Editing a nanobody against a TonB-dependent receptor from Algibacter lectus

The target was a TonB-dependent receptor from Algibacter lectus, a member of a family of bacterial outer-membrane transporters. The sequence used may represent just one of its domains.

Target sequence: MAFSQNGDLYGNVKFDTKEPVLGAYIILKSSSFQKEANSDINGDFYFENIPYGNYTLQLHSLNAEVKTIDITINTSEKTLMLH

The site combined strand residues (Gly23, Ala24, Tyr25, Ile27, Gln34, Glu36, Ala37, Asn38, Ser39 and His60) with loop residues (Phe15, Glu19, Leu22, Ile41, Ser61, Leu62 and Asn63). The binder was a nanobody of 126 residues. Numbering runs sequentially along each chain and follows no antibody scheme.

Starting nanobody: DVQLVESGGGLVQAGGSLRLSCAASGFTFSDYIMYWGRQAPGKGREWVSGIDPRGGAEAYASSVKGRFTISRDNAKNTLYLQMNNLKPEDTALYYCVKVPNPGTSGSPNSGPFGYWGQGTQVTVSS

Predicted complex (target, then binder):
Amino acid sequence: MAFSQNGDLYGNVKFDTKEPVLGAYIILKSSSFQKEANSDINGDFYFENIPYGNYTLQLHSLNAEVKTIDITINTSEKTLMLH
Amino acid sequence: DVQLVESGGGLVQAGGSLRLSCAASGFTFSDYIMYWGRQAPGKGREWVSGIDPRGGAEAYASSVKGRFTISRDNAKNTLYLQMNNLKPEDTALYYCVKVPNPGTSGSPNSGPFGYWGQGTQVTVSS
């Protein structure tokens, strides 16, 4: 019998001036897994149905150096706020 | 090969207007978020404006909001920037930027974000 071992990751990207970033490029990666997304006009990005585990999240945008964040997904939902 | 060719720059007095165009080829233009960026002498690259693939949502840097209008014509593979009430601080080389798309482009590397055209010079005299 299999149990659900997946969670969702929601996030939002803003400039330091608090305005949303349209078109940021986000990479969620582990040794065996990679998914990518753009942020939308509200700065929102979504990764759904992600296996529980440890990931890196990389944020690429025009005005900022690449940001890398270590993330553990071990619950059904996780939310990030990025600058 | 991807090509972005900006045009419409020039010398204009403060308070004047210019309309920039960017002719895009070598990719499916309507699939991509597009930006205008700029670079003033001795300064880093600055995001100016962005538009979603369908043209329904537009975003602007606070320094240009209310004065600049981004638009796109997907049938003509062309991006536009209408610049009104120009100021000397708007003087820069203006670039059309193809934003990376998870569905159709490779992941970005540590280099410059997006694919940038050659630019068109805008010079605003006081």

Every structure and binding effect described here was computed, and none was measured. In each round a script edited the best design so far, called the parent, and the variant was compared with it.

At the start, the nanobody's CDR1 residues Ile33 and Tyr35 lay against the target's Leu22, and Ala57 in CDR2 met the target's Ile41. Framework residues Trp47 and Trp116 reached the target's Leu62. The CDR3 loop, through Val99, Pro100, Pro102, Ser107, Pro108 and Phe113, spread over the surface around the target's Tyr25.

Round 1 changed proline 102 to lysine and glycine 106 to tyrosine, both in CDR3. The pair was predicted to be highly detrimental to binding. Pro102 had rested against the target's Tyr25, Glu36, Ala37 and Asn38, whereas lysine kept only Glu36. Tyr106 merely grazed the target. The nanobody's Val97 gained contact with the target's Leu62, but Pro108 lost Tyr25 and His60. Placing a positive charge near a glutamate apparently could not make up for a disturbed loop.

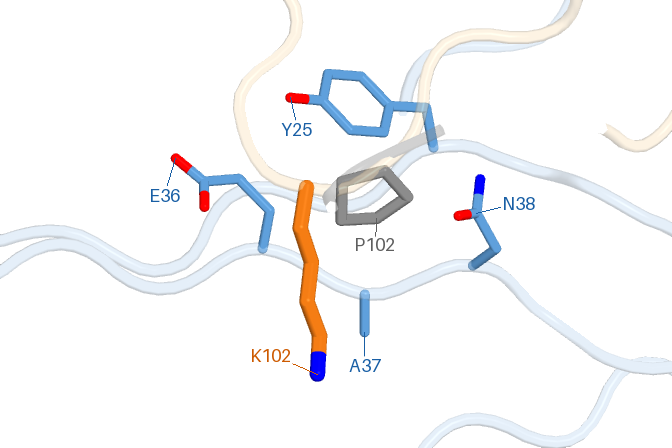
Proline 102 to lysine beside the target's Tyr25, Glu36, Ala37 and Asn38, with the old side chain gray, the new one orange and target residues blue. Only one of the repeated predictions is pictured each time, with dashes for its possible hydrogen bonds; some don't hold up in repeat predictions, and the text doesn't count them.

Round 2 changed proline 102 to threonine and phenylalanine 113 to isoleucine, and predicted binding fell steeply. Phe113 had lain against the target's Tyr25, His60, Ser61 and Leu62. With both CDR3 rings replaced by short, branched side chains, the variant could not be placed reliably on the target, so its new contacts were unknown.

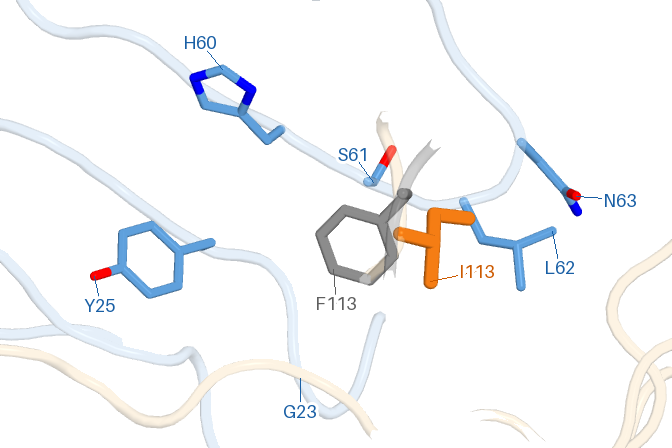
Phenylalanine 113 to isoleucine, laid onto the parent's pose near the target's Tyr25, His60, Ser61 and Leu62.

In round 3, with proline 102 to valine and glycine 114 to aspartate, predicted affinity came out behind the parent's. Valine kept the target's Glu36 and Ala37 and made a backbone hydrogen bond to Asn38, but lost Tyr25. CDR3 position 114 made no lasting contact before or after. The nanobody's Pro112 reached His60, while Ile33 lost Asn38 and Pro108 again lost both partners. Proline restricts the backbone as valine cannot, so Pro102 may have helped hold the rest of the loop in place.

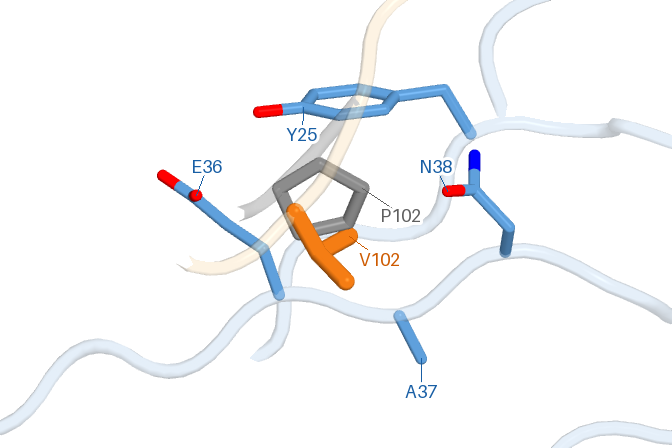
Proline 102 to valine beside the target's Tyr25, Glu36, Ala37 and Asn38.

For round 4, alanine 57 to lysine and glycine 106 to arginine, the model gave severely impaired binding. Ala57 had touched the target's hydrophobic Ile41, and Gly106 had only brushed Tyr25. No dependable complex emerged. Long, charged side chains may have fitted poorly in place of such small ones, though the blame could not be divided.

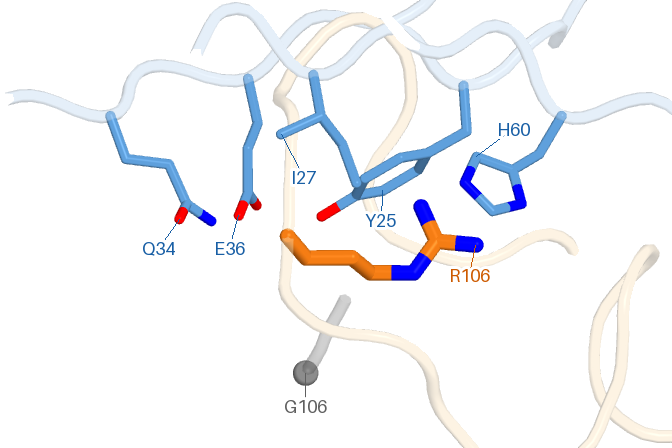
Glycine 106 to arginine, laid onto the parent's pose near the target's Tyr25, Ile27, Gln34, Glu36 and His60.

Round 5 changed alanine 57 to valine and serine 105 to proline, which was predicted to harm binding greatly. The variant found no convincing position on the target. Valine added bulk beside the target's Ile41, and proline constrained CDR3 where serine had lightly touched Tyr25. Either might have upset the fit.

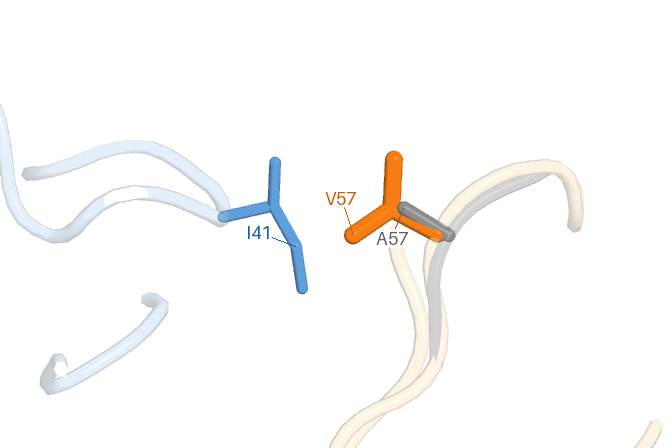
Alanine 57 to valine, laid onto the parent's pose beside the target's Ile41.

Round 6 changed isoleucine 51 to leucine and phenylalanine 113 to leucine, and the predicted direction was downward. CDR2 position 51 stayed at the fringe of the target's Leu22. Leu113 retained Ser61 and Leu62 but no longer reached Tyr25 or His60, and Pro108 lost those two as well. The nanobody's Tyr35 gained a hydrogen bond to the backbone of the target's Gly23. Leucine seemed to supply the hydrophobicity of phenylalanine without the breadth of its ring.

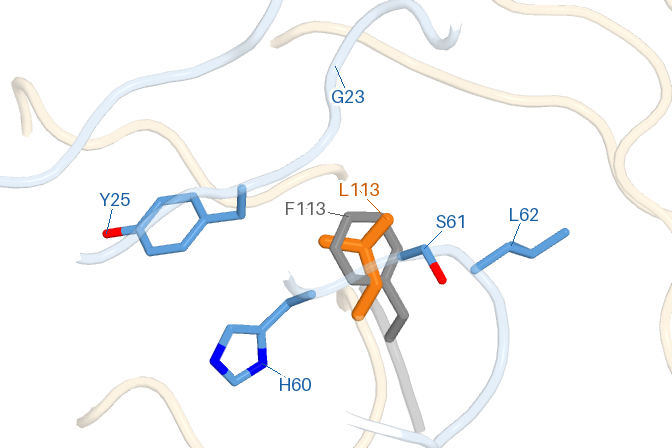
Phenylalanine 113 to leucine among the target's Gly23, Tyr25, His60, Ser61 and Leu62.

In round 7, glycine 50 to leucine and glycine 106 to serine left the computed affinity far behind the parent's. The glycines, in CDR2 and CDR3, had only skimmed the target's Leu22 and Tyr25 respectively, and the variant had no trustworthy placement. Glycine fits tight spaces and permits unusual backbone angles, so it can matter even with little contact.

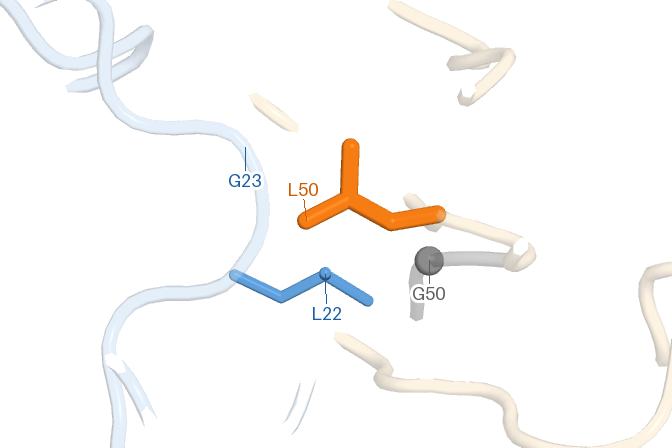
Glycine 50 to leucine near the target's Leu22 and Gly23.

Round 8 changed aspartate 52 to asparagine and phenylalanine 113 to tyrosine, and modelled binding was badly impaired. The first edit removed a CDR2 charge at the edge of the target's Leu22, and the second added a hydroxyl to the ring beside His60. Both were chemically modest, yet no reliable complex formed, leaving no contacts to explain the loss.

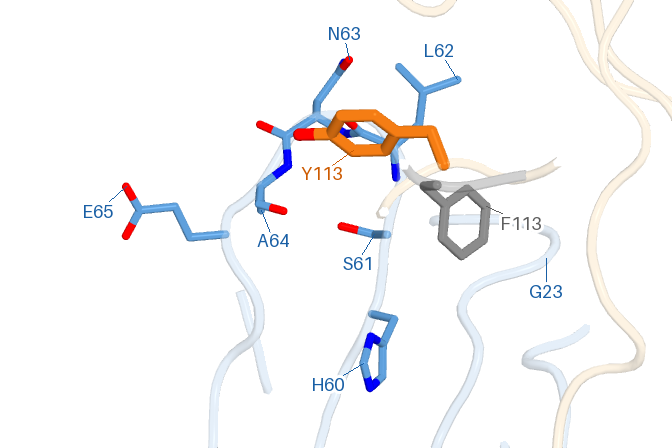
Phenylalanine 113 to tyrosine, laid onto the parent's pose near the target's Gly23, His60, Ser61, Leu62 and Asn63.

Round 9 changed asparagine 101 to leucine and serine 105 to aspartate, both in CDR3. Together they were predicted to benefit binding, and the variant became the parent. Before and after, position 101 only brushed the target's Tyr25 and Asn38, and position 105 only brushed Tyr25. The contacts did not explain the gain, although an effect on loop shape was possible.

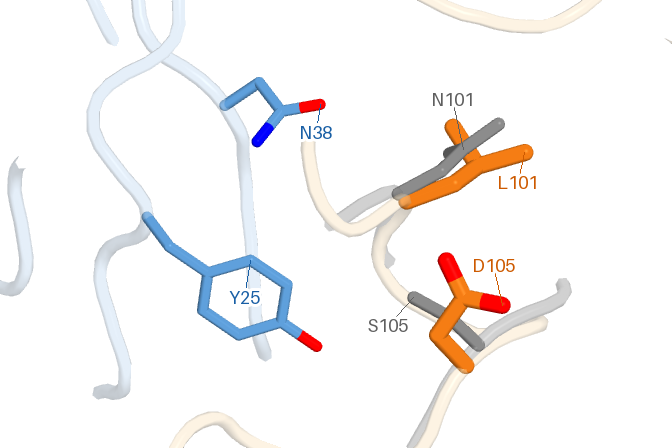
Asparagine 101 to leucine and serine 105 to aspartate near the target's Tyr25 and Asn38.

Round 10 changed glutamate 58 to alanine and phenylalanine 113 to tyrosine. Predicted binding rose, and both edits were carried into the new parent. CDR2 position 58 remained marginal to the target's Ile41. Tyr113 kept all of phenylalanine's partners and added hydrogen bonds to the backbone of the target's Gly23 and Tyr25. A hydroxyl that satisfies backbone groups while its ring stays in place was a plausible source of the gain. However, tyrosine was never tested alone, and it had fared badly in round 8 with a different parent and companion edit.

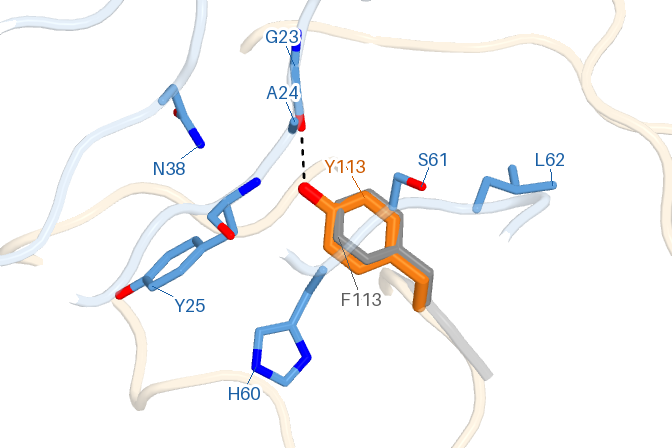
Phenylalanine 113 to tyrosine among the target's Gly23, Tyr25, His60, Ser61 and Leu62.

In round 11, proline 108 to threonine and asparagine 109 to alanine put the expected affinity below the parent's. Pro108 had leaned on the target's Tyr25 and His60, and Asn109 had grazed His60. Neither replacement held a contact, and the nanobody's Ser107 lost its hydrogen bond to the target's Glu36. This stretch of CDR3 appeared to have come loose.

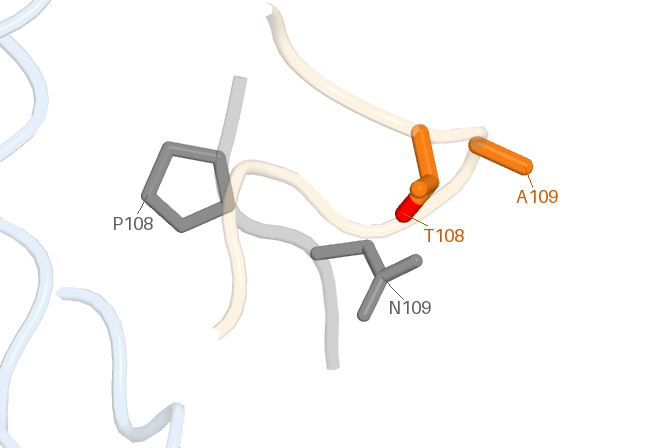
Proline 108 to threonine and asparagine 109 to alanine, with the parent laid onto the new pose and no target residue close enough to draw.

For round 12, proline 102 to aspartate and serine 107 to phenylalanine, the model returned much poorer binding. Asp102 traded proline's close fit for a backbone hydrogen bond to the target's Tyr25, and brought a negative charge where proline had met Glu36. Phe107 touched Tyr25 but gave up serine's hydrogen bond to Glu36. The nanobody's Tyr35 gained contact with Gly23, but Trp47 lost Phe15 and Pro108 lost both partners, suggesting a wider shift.

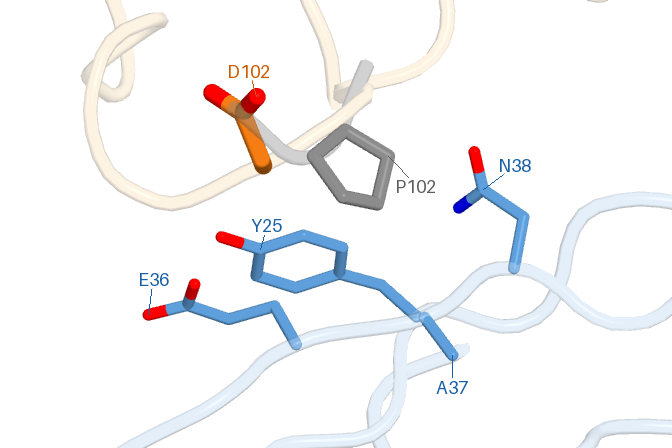
Proline 102 to aspartate beside the target's Tyr25, Glu36, Ala37 and Asn38.

Round 13 changed proline 108 to leucine and tyrosine 113 to glutamate, a combination predicted to be very damaging to binding. Neither new residue stayed in contact with the target, and Ser107 lost its bond to Glu36. New contacts from the nanobody's Tyr35 to Gly23 and Pro112 to His60 did not compensate. Glutamate was probably ill suited to a pocket that had buried an uncharged ring.

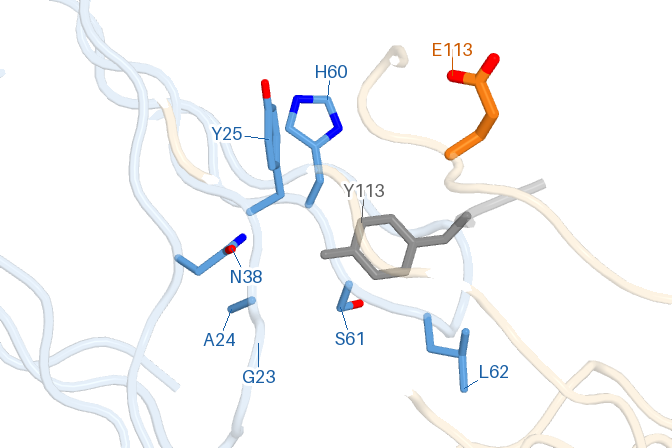
Tyrosine 113 to glutamate near the target's Gly23, Tyr25, His60, Ser61 and Leu62.

Round 14 changed glycine 50 to glutamate and tyrosine 113 to proline, and predicted binding dropped sharply. The model could not settle on a complex. The edits put a charge near the target's hydrophobic Leu22 and removed tyrosine's aromatic ring and hydroxyl, either of which could have been costly.

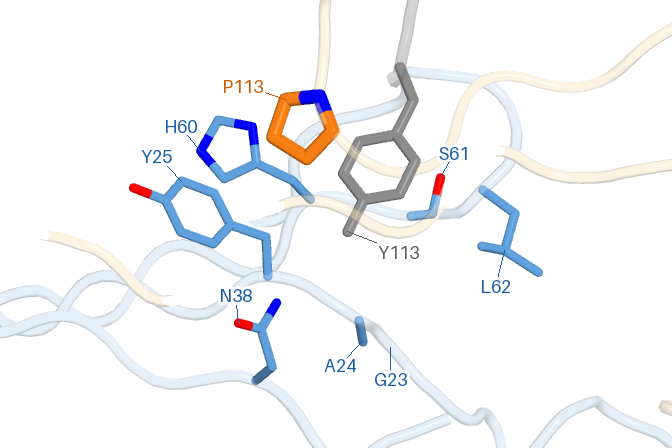
Tyrosine 113 to proline near the target's Gly23, Tyr25, His60, Ser61 and Leu62.

In round 15, with alanine 59 to glycine and proline 108 to tryptophan, predicted affinity trailed the parent's. CDR2 position 59 still only skirted the target's Ile41. Trp108 preserved the contacts with Tyr25 and His60, and the nanobody's Gly106 gained a backbone hydrogen bond to Tyr25. The contacts therefore did not account for the decline, though both edits could have made the backbone more flexible.

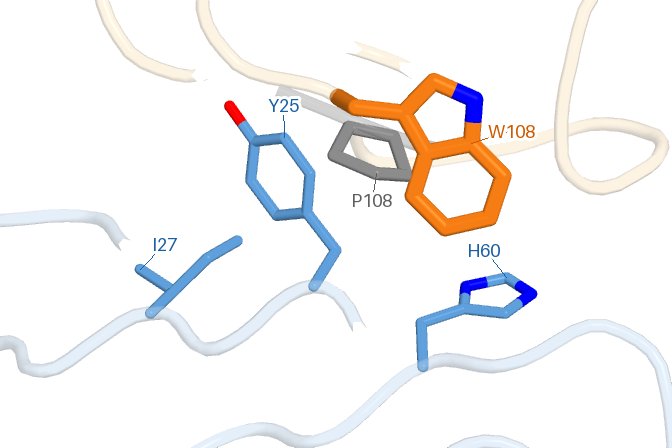
Proline 108 to tryptophan beside the target's Tyr25, Ile27 and His60.

For round 16, alanine 57 to valine and tyrosine 113 to glutamine, computed binding was greatly weakened, and the variant had no credible placement. Glutamine can form hydrogen bonds but lacks the flat ring that had met the target's Tyr25 and His60. Valine 57 had also appeared in the steep loss of round 5, so either edit could have been responsible.

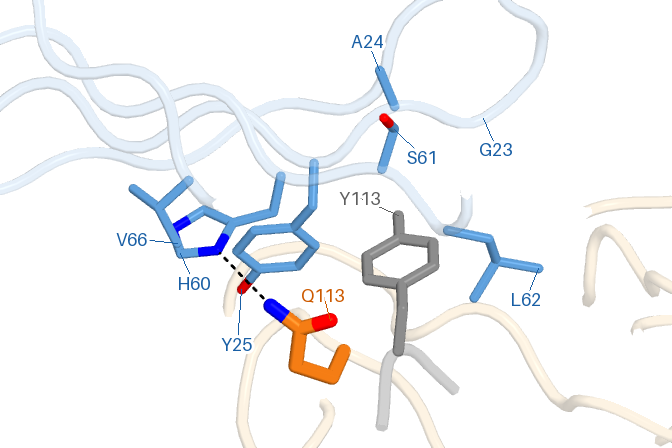
Tyrosine 113 to glutamine, laid onto the parent's pose near the target's Gly23, Tyr25, His60, Ser61 and Leu62.

The best design overall came from round 10. It carried glutamate 58 to alanine, asparagine 101 to leucine, serine 105 to aspartate and phenylalanine 113 to tyrosine. It was predicted to bind better than the starting nanobody, with moderate confidence in the modelled interface.

Final nanobody: DVQLVESGGGLVQAGGSLRLSCAASGFTFSDYIMYWGRQAPGKGREWVSGIDPRGGAAAYASSVKGRFTISRDNAKNTLYLQMNNLKPEDTALYYCVKVPLPGTDGSPNSGPYGYWGQGTQVTVSS

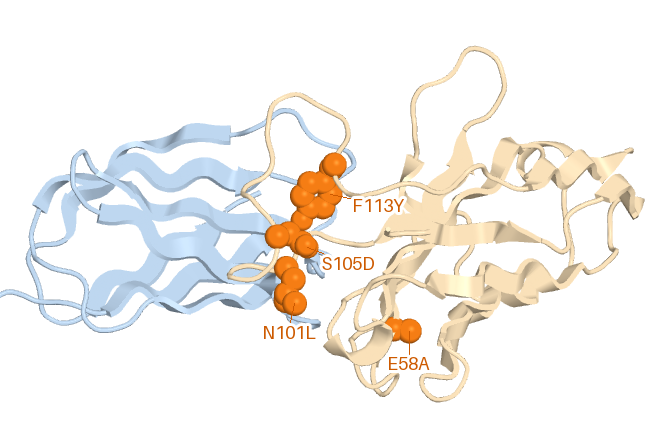
The whole final complex, with the target pale blue, the nanobody pale orange and the side chains that differ from the start as orange spheres.

The predictions favored a CDR3 fitted closely around the target's Tyr25 and His60. They preferred an aromatic ring at nanobody position 113, in the best design a tyrosine that also bonded to the target's backbone at Gly23 and Tyr25. They favored proline at 102 against Tyr25 and Glu36 to Asn38, proline at 108 against Tyr25 and His60, and a small hydrogen-bonding residue, Ser107, facing Glu36. The nanobody's Ile33, Tyr35, Trp47, Val99, Pro100 and Trp116 supplied largely hydrophobic contacts throughout but were never edited.

The predictions disfavored replacing Pro102 or Pro108, putting a nonaromatic residue at 113, or enlarging the nanobody's Gly50, Ala57 or Gly106. They left room for change at the lightly touching positions 58, 101 and 105, though not for every substitution. Because all edits came in pairs, these preferences were inferences, best supported where several different replacements pointed the same way.